# Reading a ZapA minibinder one swap at a time

The target is cell division protein ZapA from Clostridia.

Target sequence: MPNEAKPLNRVKVNINGEDYYLRGTASVDYIKKVAQYVDREMFNLSKDYPNLSRTRIAVLAALNITDELFKLKQEYEEFLATFGDEAKD

Starting minibinder: SLNISDDEILRLGKIAKKMLRAAGMEFTPAGGGEEEDEDDPSPEARQRRLVNAAMNIVMYAVLMLLNQ

Co-folded model of the target and the binder:
């Protein structure tokens, strides 16, 4: 149960070899989960594309994550379409 | 494909930063306080702005994925 103003959490994280502060009202565990996901994606891409700049690696990571989101949404919609006709409620 | 221009990265980064703040998150480099000096014309400062913009973009993408 939050108070009138939820205090900001500040979490120091390391992403792709550099330290950042993430601030937010989200829990420390959630903030770390977001940072860890970014770090993992960038690490994997850096291995596959060692000559790409950090900027390009981050943009490619964002594109890959966005593509994953749309694929998950499409699979969910196809699942609903397959079973939704039979379960019409 | 990565045919996105540096100017577009900077623009998307500003939008991503605004969206992160609206979701209650702020992302800043730990090593310095020069993150928003848009007046510094040096190549190093421009590269730093580009990296920070890209990081905001990827952080927002993860936030969207995890909140699906």
């Amino acid at each position: 149960m939050p108070n009138e103003a939820k205090p900001l959490n500040r979490v120091k994280v390391n992403i792709n070899g550099e330290d950042y502060y993430l601030r937010g009202t989200a829990s420390v565990d959630y903030i770390k989960k977001v940072a860890q996901y970014v770090d993992r994606e960038m690490f994997n891409l850096s291995k596959d594309y060692p000559n790409l700049s950090r900027t390009r690696i981050a943009v490619l990571a964002a594109l890959n994550i966005t593509d994953e989101l749309f694929k998950l949404k499409q699979e969910y919609e196809e699942f609903l379409a397959t079973f939704g006709d039979e379960a019409k409620d | 494909s990565l045919n996105i221009s540096d100017d577009e990265i900077l623009r998307l980064g500003k939008i991503a930063k605004k969206m992160l703040r609206a979701a209650g998150m702020e992302f800043t480099p730990a090593g310095g306080g020069e993150e928003e000096d848009e007046d510094d014309p040096s190549p190093e400062a421009r590269q730093r702005r580009l990296v920070n913009a890209a990081m905001n973009i990827v952080m927002y993408a993860v936030l969207m994925l995890l909140n699906q």

Every structure and every verdict on binding here comes from prediction, not measurement.

## 1. A61L

A61L, in the binder's second helix, ranks worse than the starting sequence. The alanine rests against target I65, but with leucine the model cannot place the binder reliably. The larger side chain may be hard to fit among its present neighbours. The start remains the parent sequence, the best design so far and the one on which each swap is made.

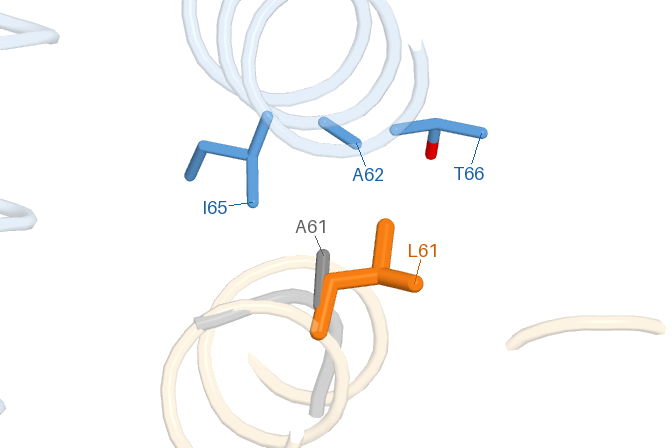
A61L near target A62, I65 and T66, with the old side chain in gray, the new one in orange and target residues in blue. Here and below, any dashes link polar atoms that lie close in one sampled model; the discussion ignores those that don't recur across predictions.

## 2. F27Y

By the model, F27Y makes binding less likely. The phenylalanine extends from the binder's strand to meet target Y20 and L22, while the tyrosine candidate has no dependable docked structure. Tyrosine adds only a hydroxyl, so the extra length or polarity may be unwelcome on this greasy patch.

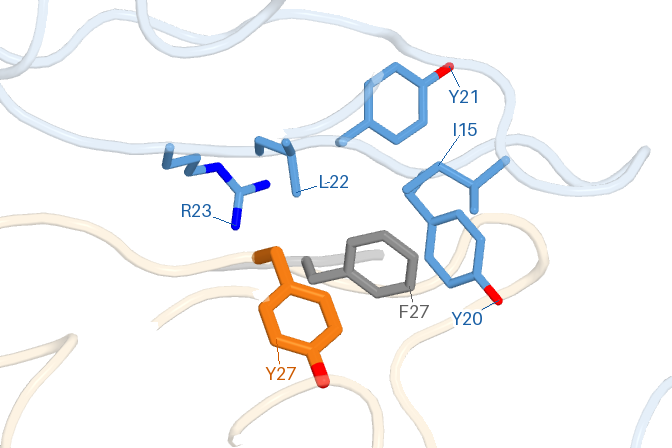
F27Y beside target I15, Y20 and L22.

## 3. M55V

With M55V in the second helix, the candidate ranks worse. Methionine reaches a hydrophobic cluster made of target I15, Y20 and M42, and after the swap the binder's placement is uncertain. Valine is shorter and branches close to the backbone, so it probably offers less reach as well as less support for the helix.

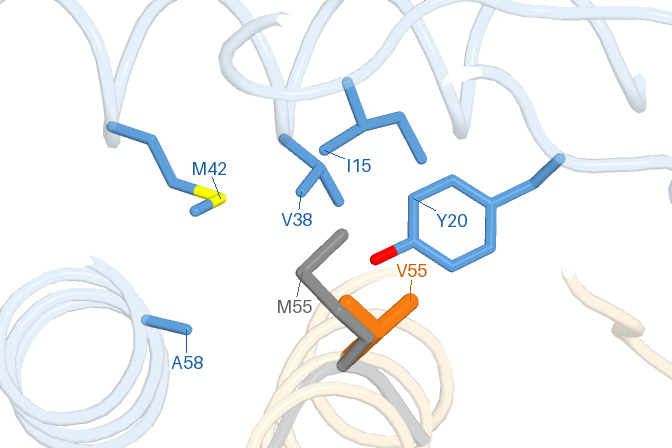
M55V among target I15, Y20 and M42.

## 4. V62W

V62W, farther along the same helix, ranks below the parent sequence. Valine sits between target V34, Y37 and I65, and the model finds no convincing arrangement with tryptophan. Both side chains are hydrophobic, which makes the bulk of the double ring the likely problem.

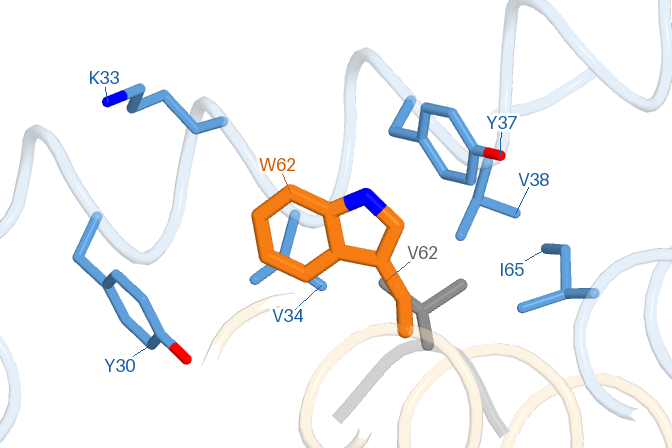
V62W with target V34, Y37, V38 and I65.

## 5. K17R

K17R, in the first helix, leaves the ranking about where it was. Neither lysine nor arginine keeps in touch with the target, although binder L2 picks up a contact with target V59. Little change is reasonable when one positive residue replaces another away from the interface, and the parent sequence keeps its lysine.

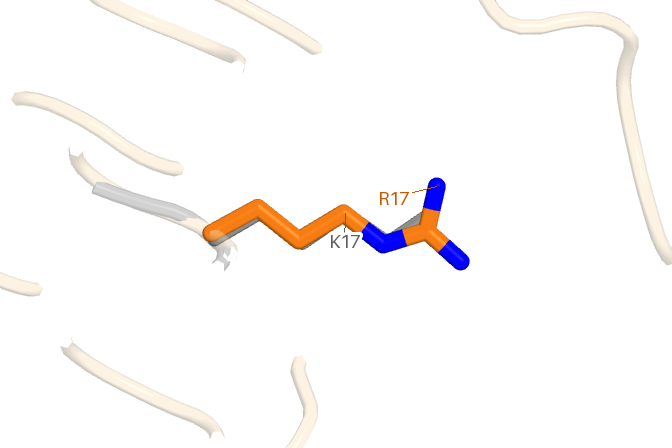
K17R, with no target residue near enough to draw.

## 6. I4W

The I4W candidate, altered in the binder's opening loop, is predicted to be less likely to bind. Isoleucine only grazes target R56 and V59, and with tryptophan the model loses confidence in how the chains meet. A large ring may disturb the loop, though there is no reliable structure to confirm this.

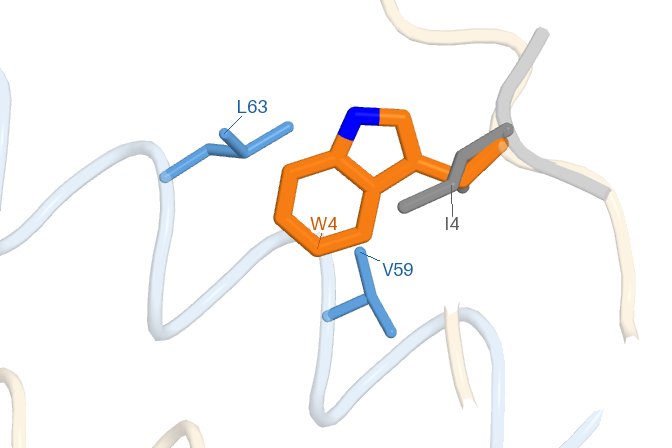
I4W laid onto the earlier design's pose, near target V59 and L63.

## 7. V62A

V62A ranks far better and becomes the parent sequence. Where valine pressed against target V34, Y37 and I65, alanine just brushes V34, V38 and I65. Elsewhere, binder L65 gains target E68, binder L2 shifts from target L60 to R56 and V59, and binder L66 stops packing against target Y30.

Less contact at one position can evidently mean a better predicted interface. Together with the tryptophan result, this suggests that the helices pass close here and a small side chain lets them settle.

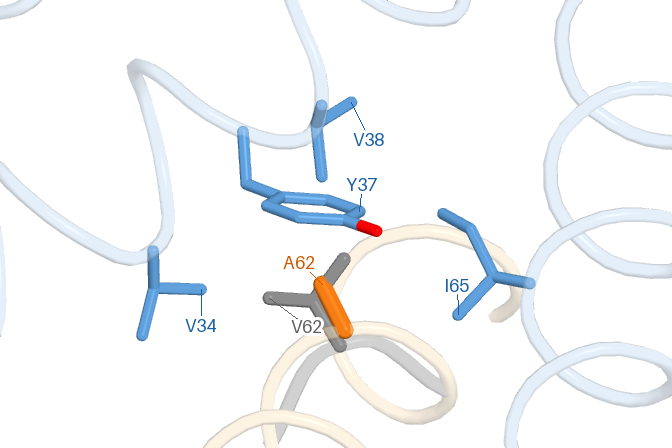
V62A facing target V34, Y37, V38 and I65.

## 8. L65H

Near the end of the second helix, L65H ranks worse. Leucine spans target Y37, I65, E68 and L69. Histidine stays against Y37 and I65 and adds a hydrogen bond to Y37, but gives up E68 and L69. Neither that bond nor new contacts elsewhere appear to make up for the lost nonpolar coverage.

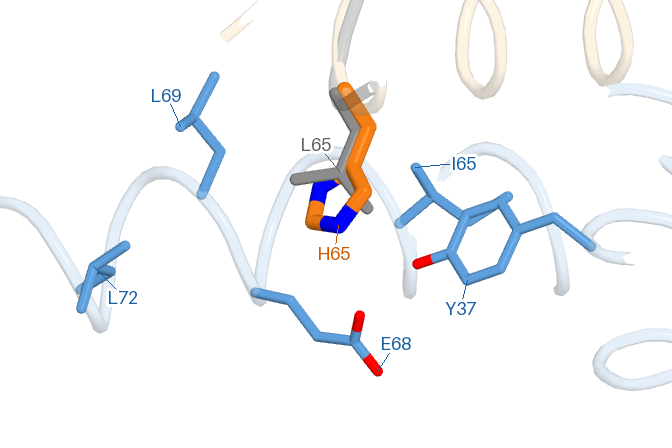
L65H alongside target Y37, I65, E68 and L69.

## 9. P29A

The ranking holds roughly steady with P29A, at the end of the binder's strand. Proline and alanine both lie against target Y20, so the contact does not seem to need proline's rigid ring. The swap is not carried forward.

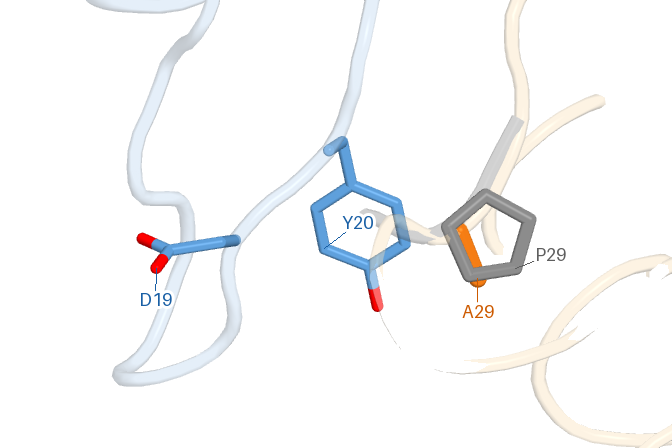
P29A next to target D19 and Y20.

## 10. I4Y

I4Y lowers the modelled likelihood of binding. The backbone hydrogen bond with target R56 survives, tyrosine adds packing against target V59 and L63, and binder L2 gains target L52 and L60. These contacts do not explain the drop, but both tyrosine and tryptophan fare worse here than isoleucine.

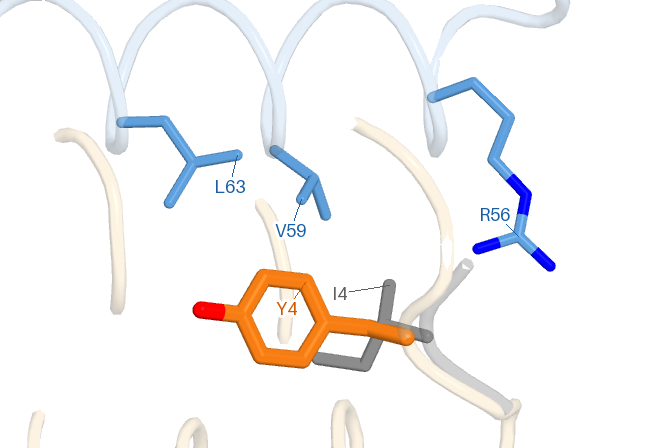
I4Y with target R56, V59 and L63.

## 11. L65F

The candidate carrying L65F ranks worse. Phenylalanine meets the same target residues as leucine: Y37, I65, E68 and L69. Binder I9 gains target T55, while the neighbouring binder L66 loses target Y37. Since histidine also ranks lower, a flat, rigid ring may fit this surface less well than leucine's branched chain.

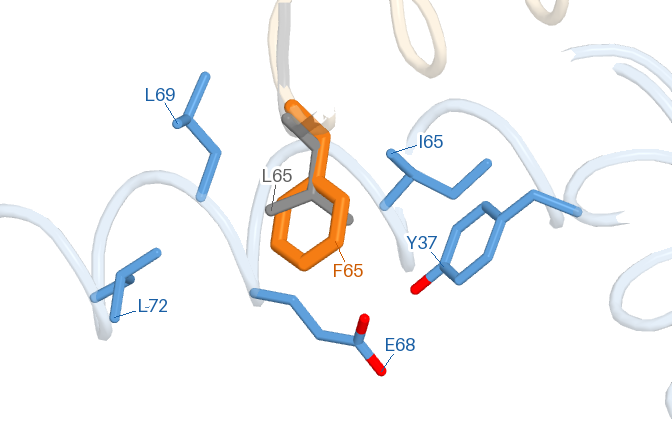
L65F beside target Y37, I65, E68 and L69.

## 12. A61L

A61L, this time on a parent sequence containing V62A, ranks about the same and is not kept. Alanine and leucine both contact target A62 and I65. Binder L2 gains target L60, and binder V58 loses target A58.

The same swap ranks worse in the starting sequence. Perhaps the smaller neighbour at binder position 62 gives the helix enough freedom to accommodate leucine.

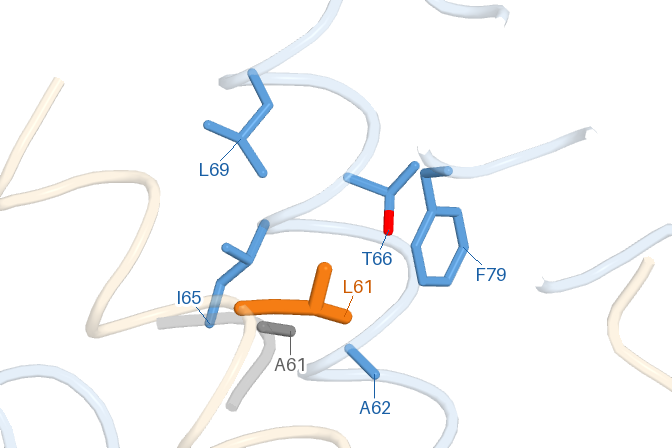
A61L near target A62, I65, T66 and L69.

## 13. I57M

I57M, in the second helix, ranks better and joins the parent sequence. Isoleucine makes only glancing contact with target A62, whereas methionine settles against target V59. Binder L2 and I9 also gain contacts, with target L60 and T55 respectively. The longer, more flexible side chain plausibly reaches hydrophobic surface that isoleucine misses.

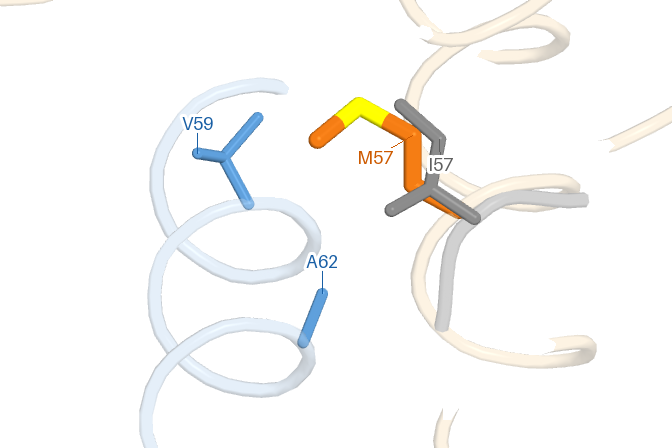
I57M with target V59 and A62.

## 14. L50Y

The model rates L50Y, earlier in that helix, less likely to bind. Leucine and tyrosine each merely skim target T55, but packing is lost between binder I9 and target T55, binder V58 and target A58, and binder A61 and target A62. The ring may nudge the helices out of position while adding little of its own.

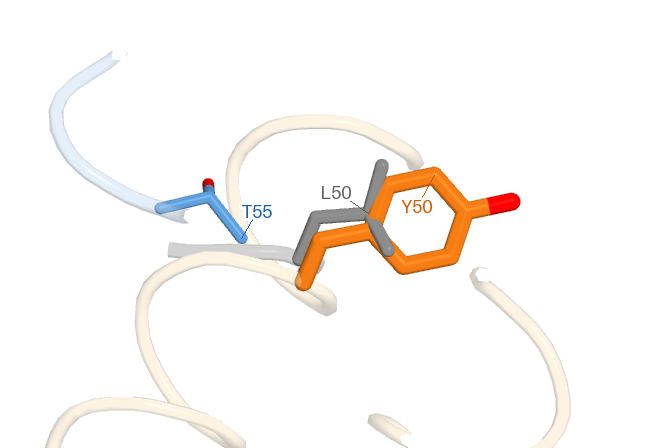
L50Y near target T55.

## 15. M55Y

M55Y ranks worse than the parent sequence. Tyrosine retains methionine's contacts with target I15, Y20 and M42 and adds target R54 and A58, so contacts alone do not account for the result. With valine also ranking lower, this pocket seems to prefer a long, pliable, nonpolar chain.

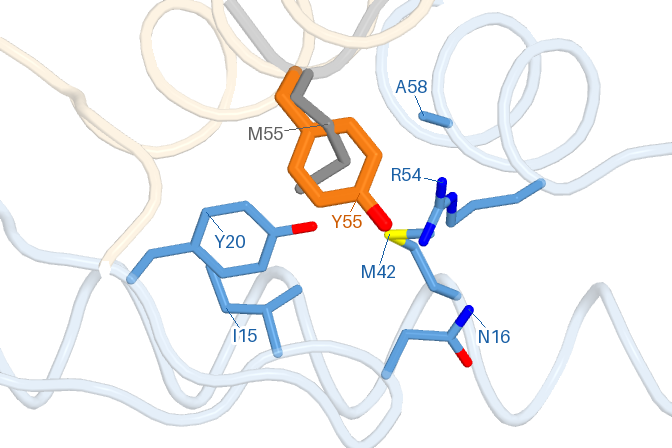
M55Y among target I15, Y20, M42, R54 and A58.

## 16. A62R

With A62R, the binder ranks far worse. Alanine's light touch gives way to arginine lying against target V34, Y37 and V38. The backbone hydrogen bond between binder G24 and target T25 disappears, as do the contacts of binder I9 with target T55 and binder V58 with target A58. A long, charged side chain in a tight hydrophobic space probably displaces the binder, consistent with alanine outranking valine and valine outranking tryptophan.

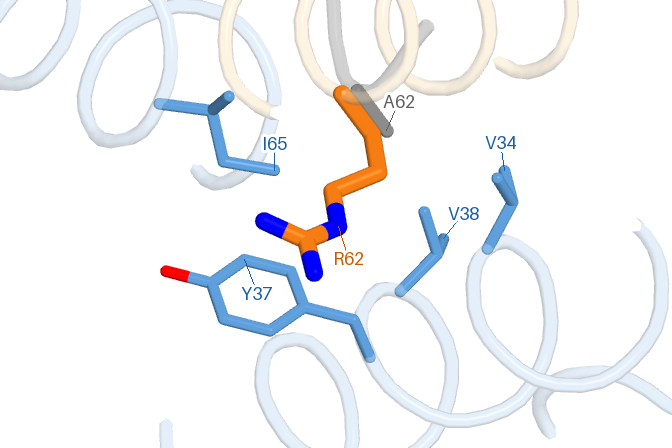
A62R facing target V34, Y37, V38 and I65.

## 17. F27I

On the binder's strand, F27I makes binding more likely by the model and is carried forward. Isoleucine keeps phenylalanine's contacts with target Y20 and L22 but not the one with target I15. Farther away, target Y30 trades a backbone hydrogen bond with binder L63 for hydrogen bonds with binder L66 and N67.

Isoleucine is compact, nonpolar and well suited to strands. That could explain why it ranks above phenylalanine while the longer, more polar tyrosine ranks below.

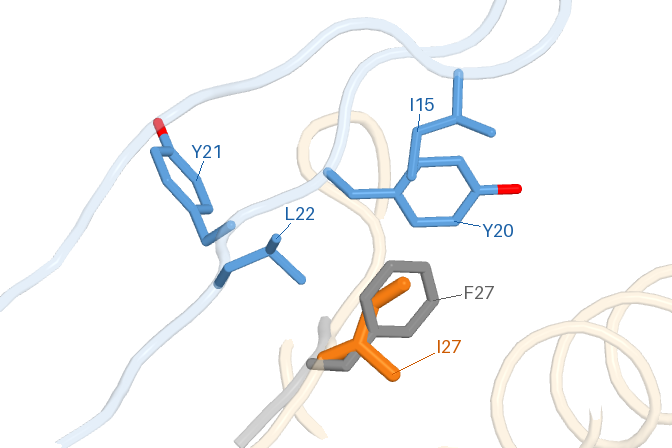
F27I beside target I15, Y20, Y21 and L22.

## 18. L63T

L63T, in the second helix, ranks about level with the parent sequence, which keeps its leucine. That leucine lightly touches target Y30 and V34, while threonine rests on V34 and has a backbone hydrogen bond with Y30. Other contacts are reshuffled: binder M25 and Q68 gain target Y30 and binder M59 gains target V34, but binder N67 loses its hydrogen bonds to Y30 and Q68 leaves target L69. The gains and losses may simply cancel.

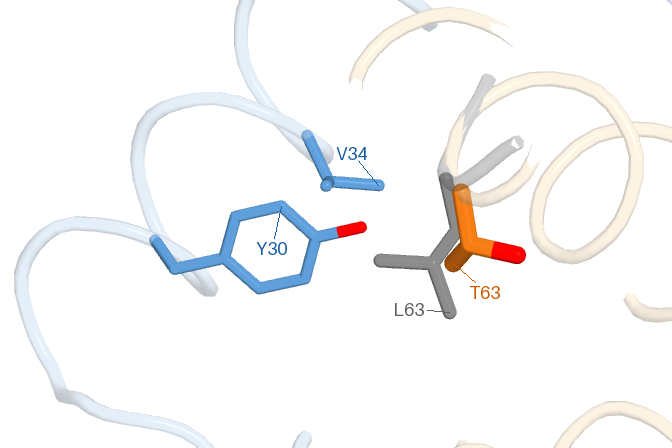
L63T with target Y30 and V34.

## 19. M64P

The M64P candidate is far less likely to bind, according to the model. Proline makes fuller contact with target L69 than methionine does, yet binder V58, L65 and L66 lose target A58, E68 and Y37 respectively. Proline lacks the backbone NH needed for helical hydrogen bonding, so it probably distorts the second helix.

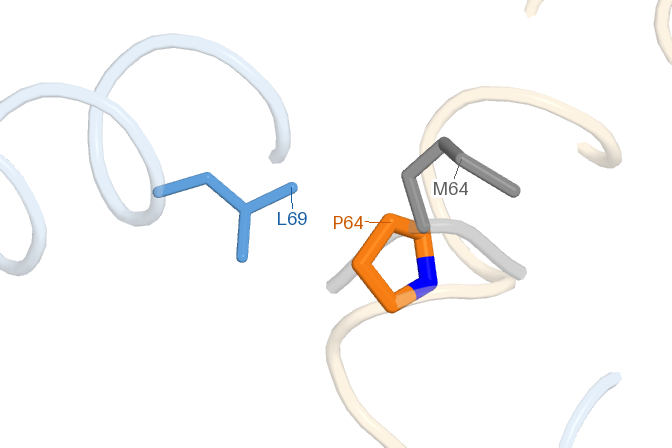
M64P next to target L69.

## The top-ranked design

The best design combines V62A+I57M+F27I. It ranks far better than the start, and its interface is predicted with confidence.

Final sequence: SLNISDDEILRLGKIAKKMLRAAGMEITPAGGGEEEDEDDPSPEARQRRLVNAAMNMVMYAALMLLNQ

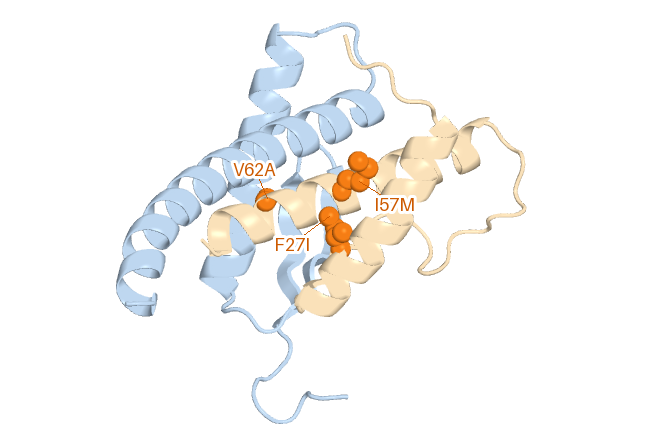
The whole final complex, with the target in pale blue, the binder in pale orange and side chains that differ from the start as orange spheres.

## What ZapA wants from a binder

The predictions favor a largely nonpolar helix face with carefully sized side chains. Binder position 55 does best with methionine against target I15, Y20 and M42, and position 57 with methionine reaching target V59. Position 65 prefers leucine across target Y37, I65, E68 and L69. Above all, position 62 should be small, with alanine facing target V34, V38 and I65. Binder V58, M59 and L66 complete this face, though no swap tests them.

Beside the helix, binder G24, E26, T28 and A30 pair backbone to backbone with target T25, R23, Y21 and D19, and the model favors a compact isoleucine at position 27 over target Y20 and L22. Near the binder's N-terminus, L2 and I9 cover target V59 and D6 forms a salt bridge with target R56, though these too are untested.

The predictions argue against bulk or charge at binder position 62, proline at 64, the aromatic rings tried at 4 and 65, tyrosine at 27, 50 or 55, and valine at 55. The swaps tried at 17, 29 and 63 matter little, while leucine at 61 is tolerated beside alanine at 62 but not beside valine. Throughout, the model appears to favor side chains that fit the available space, even when larger ones would touch more of the target.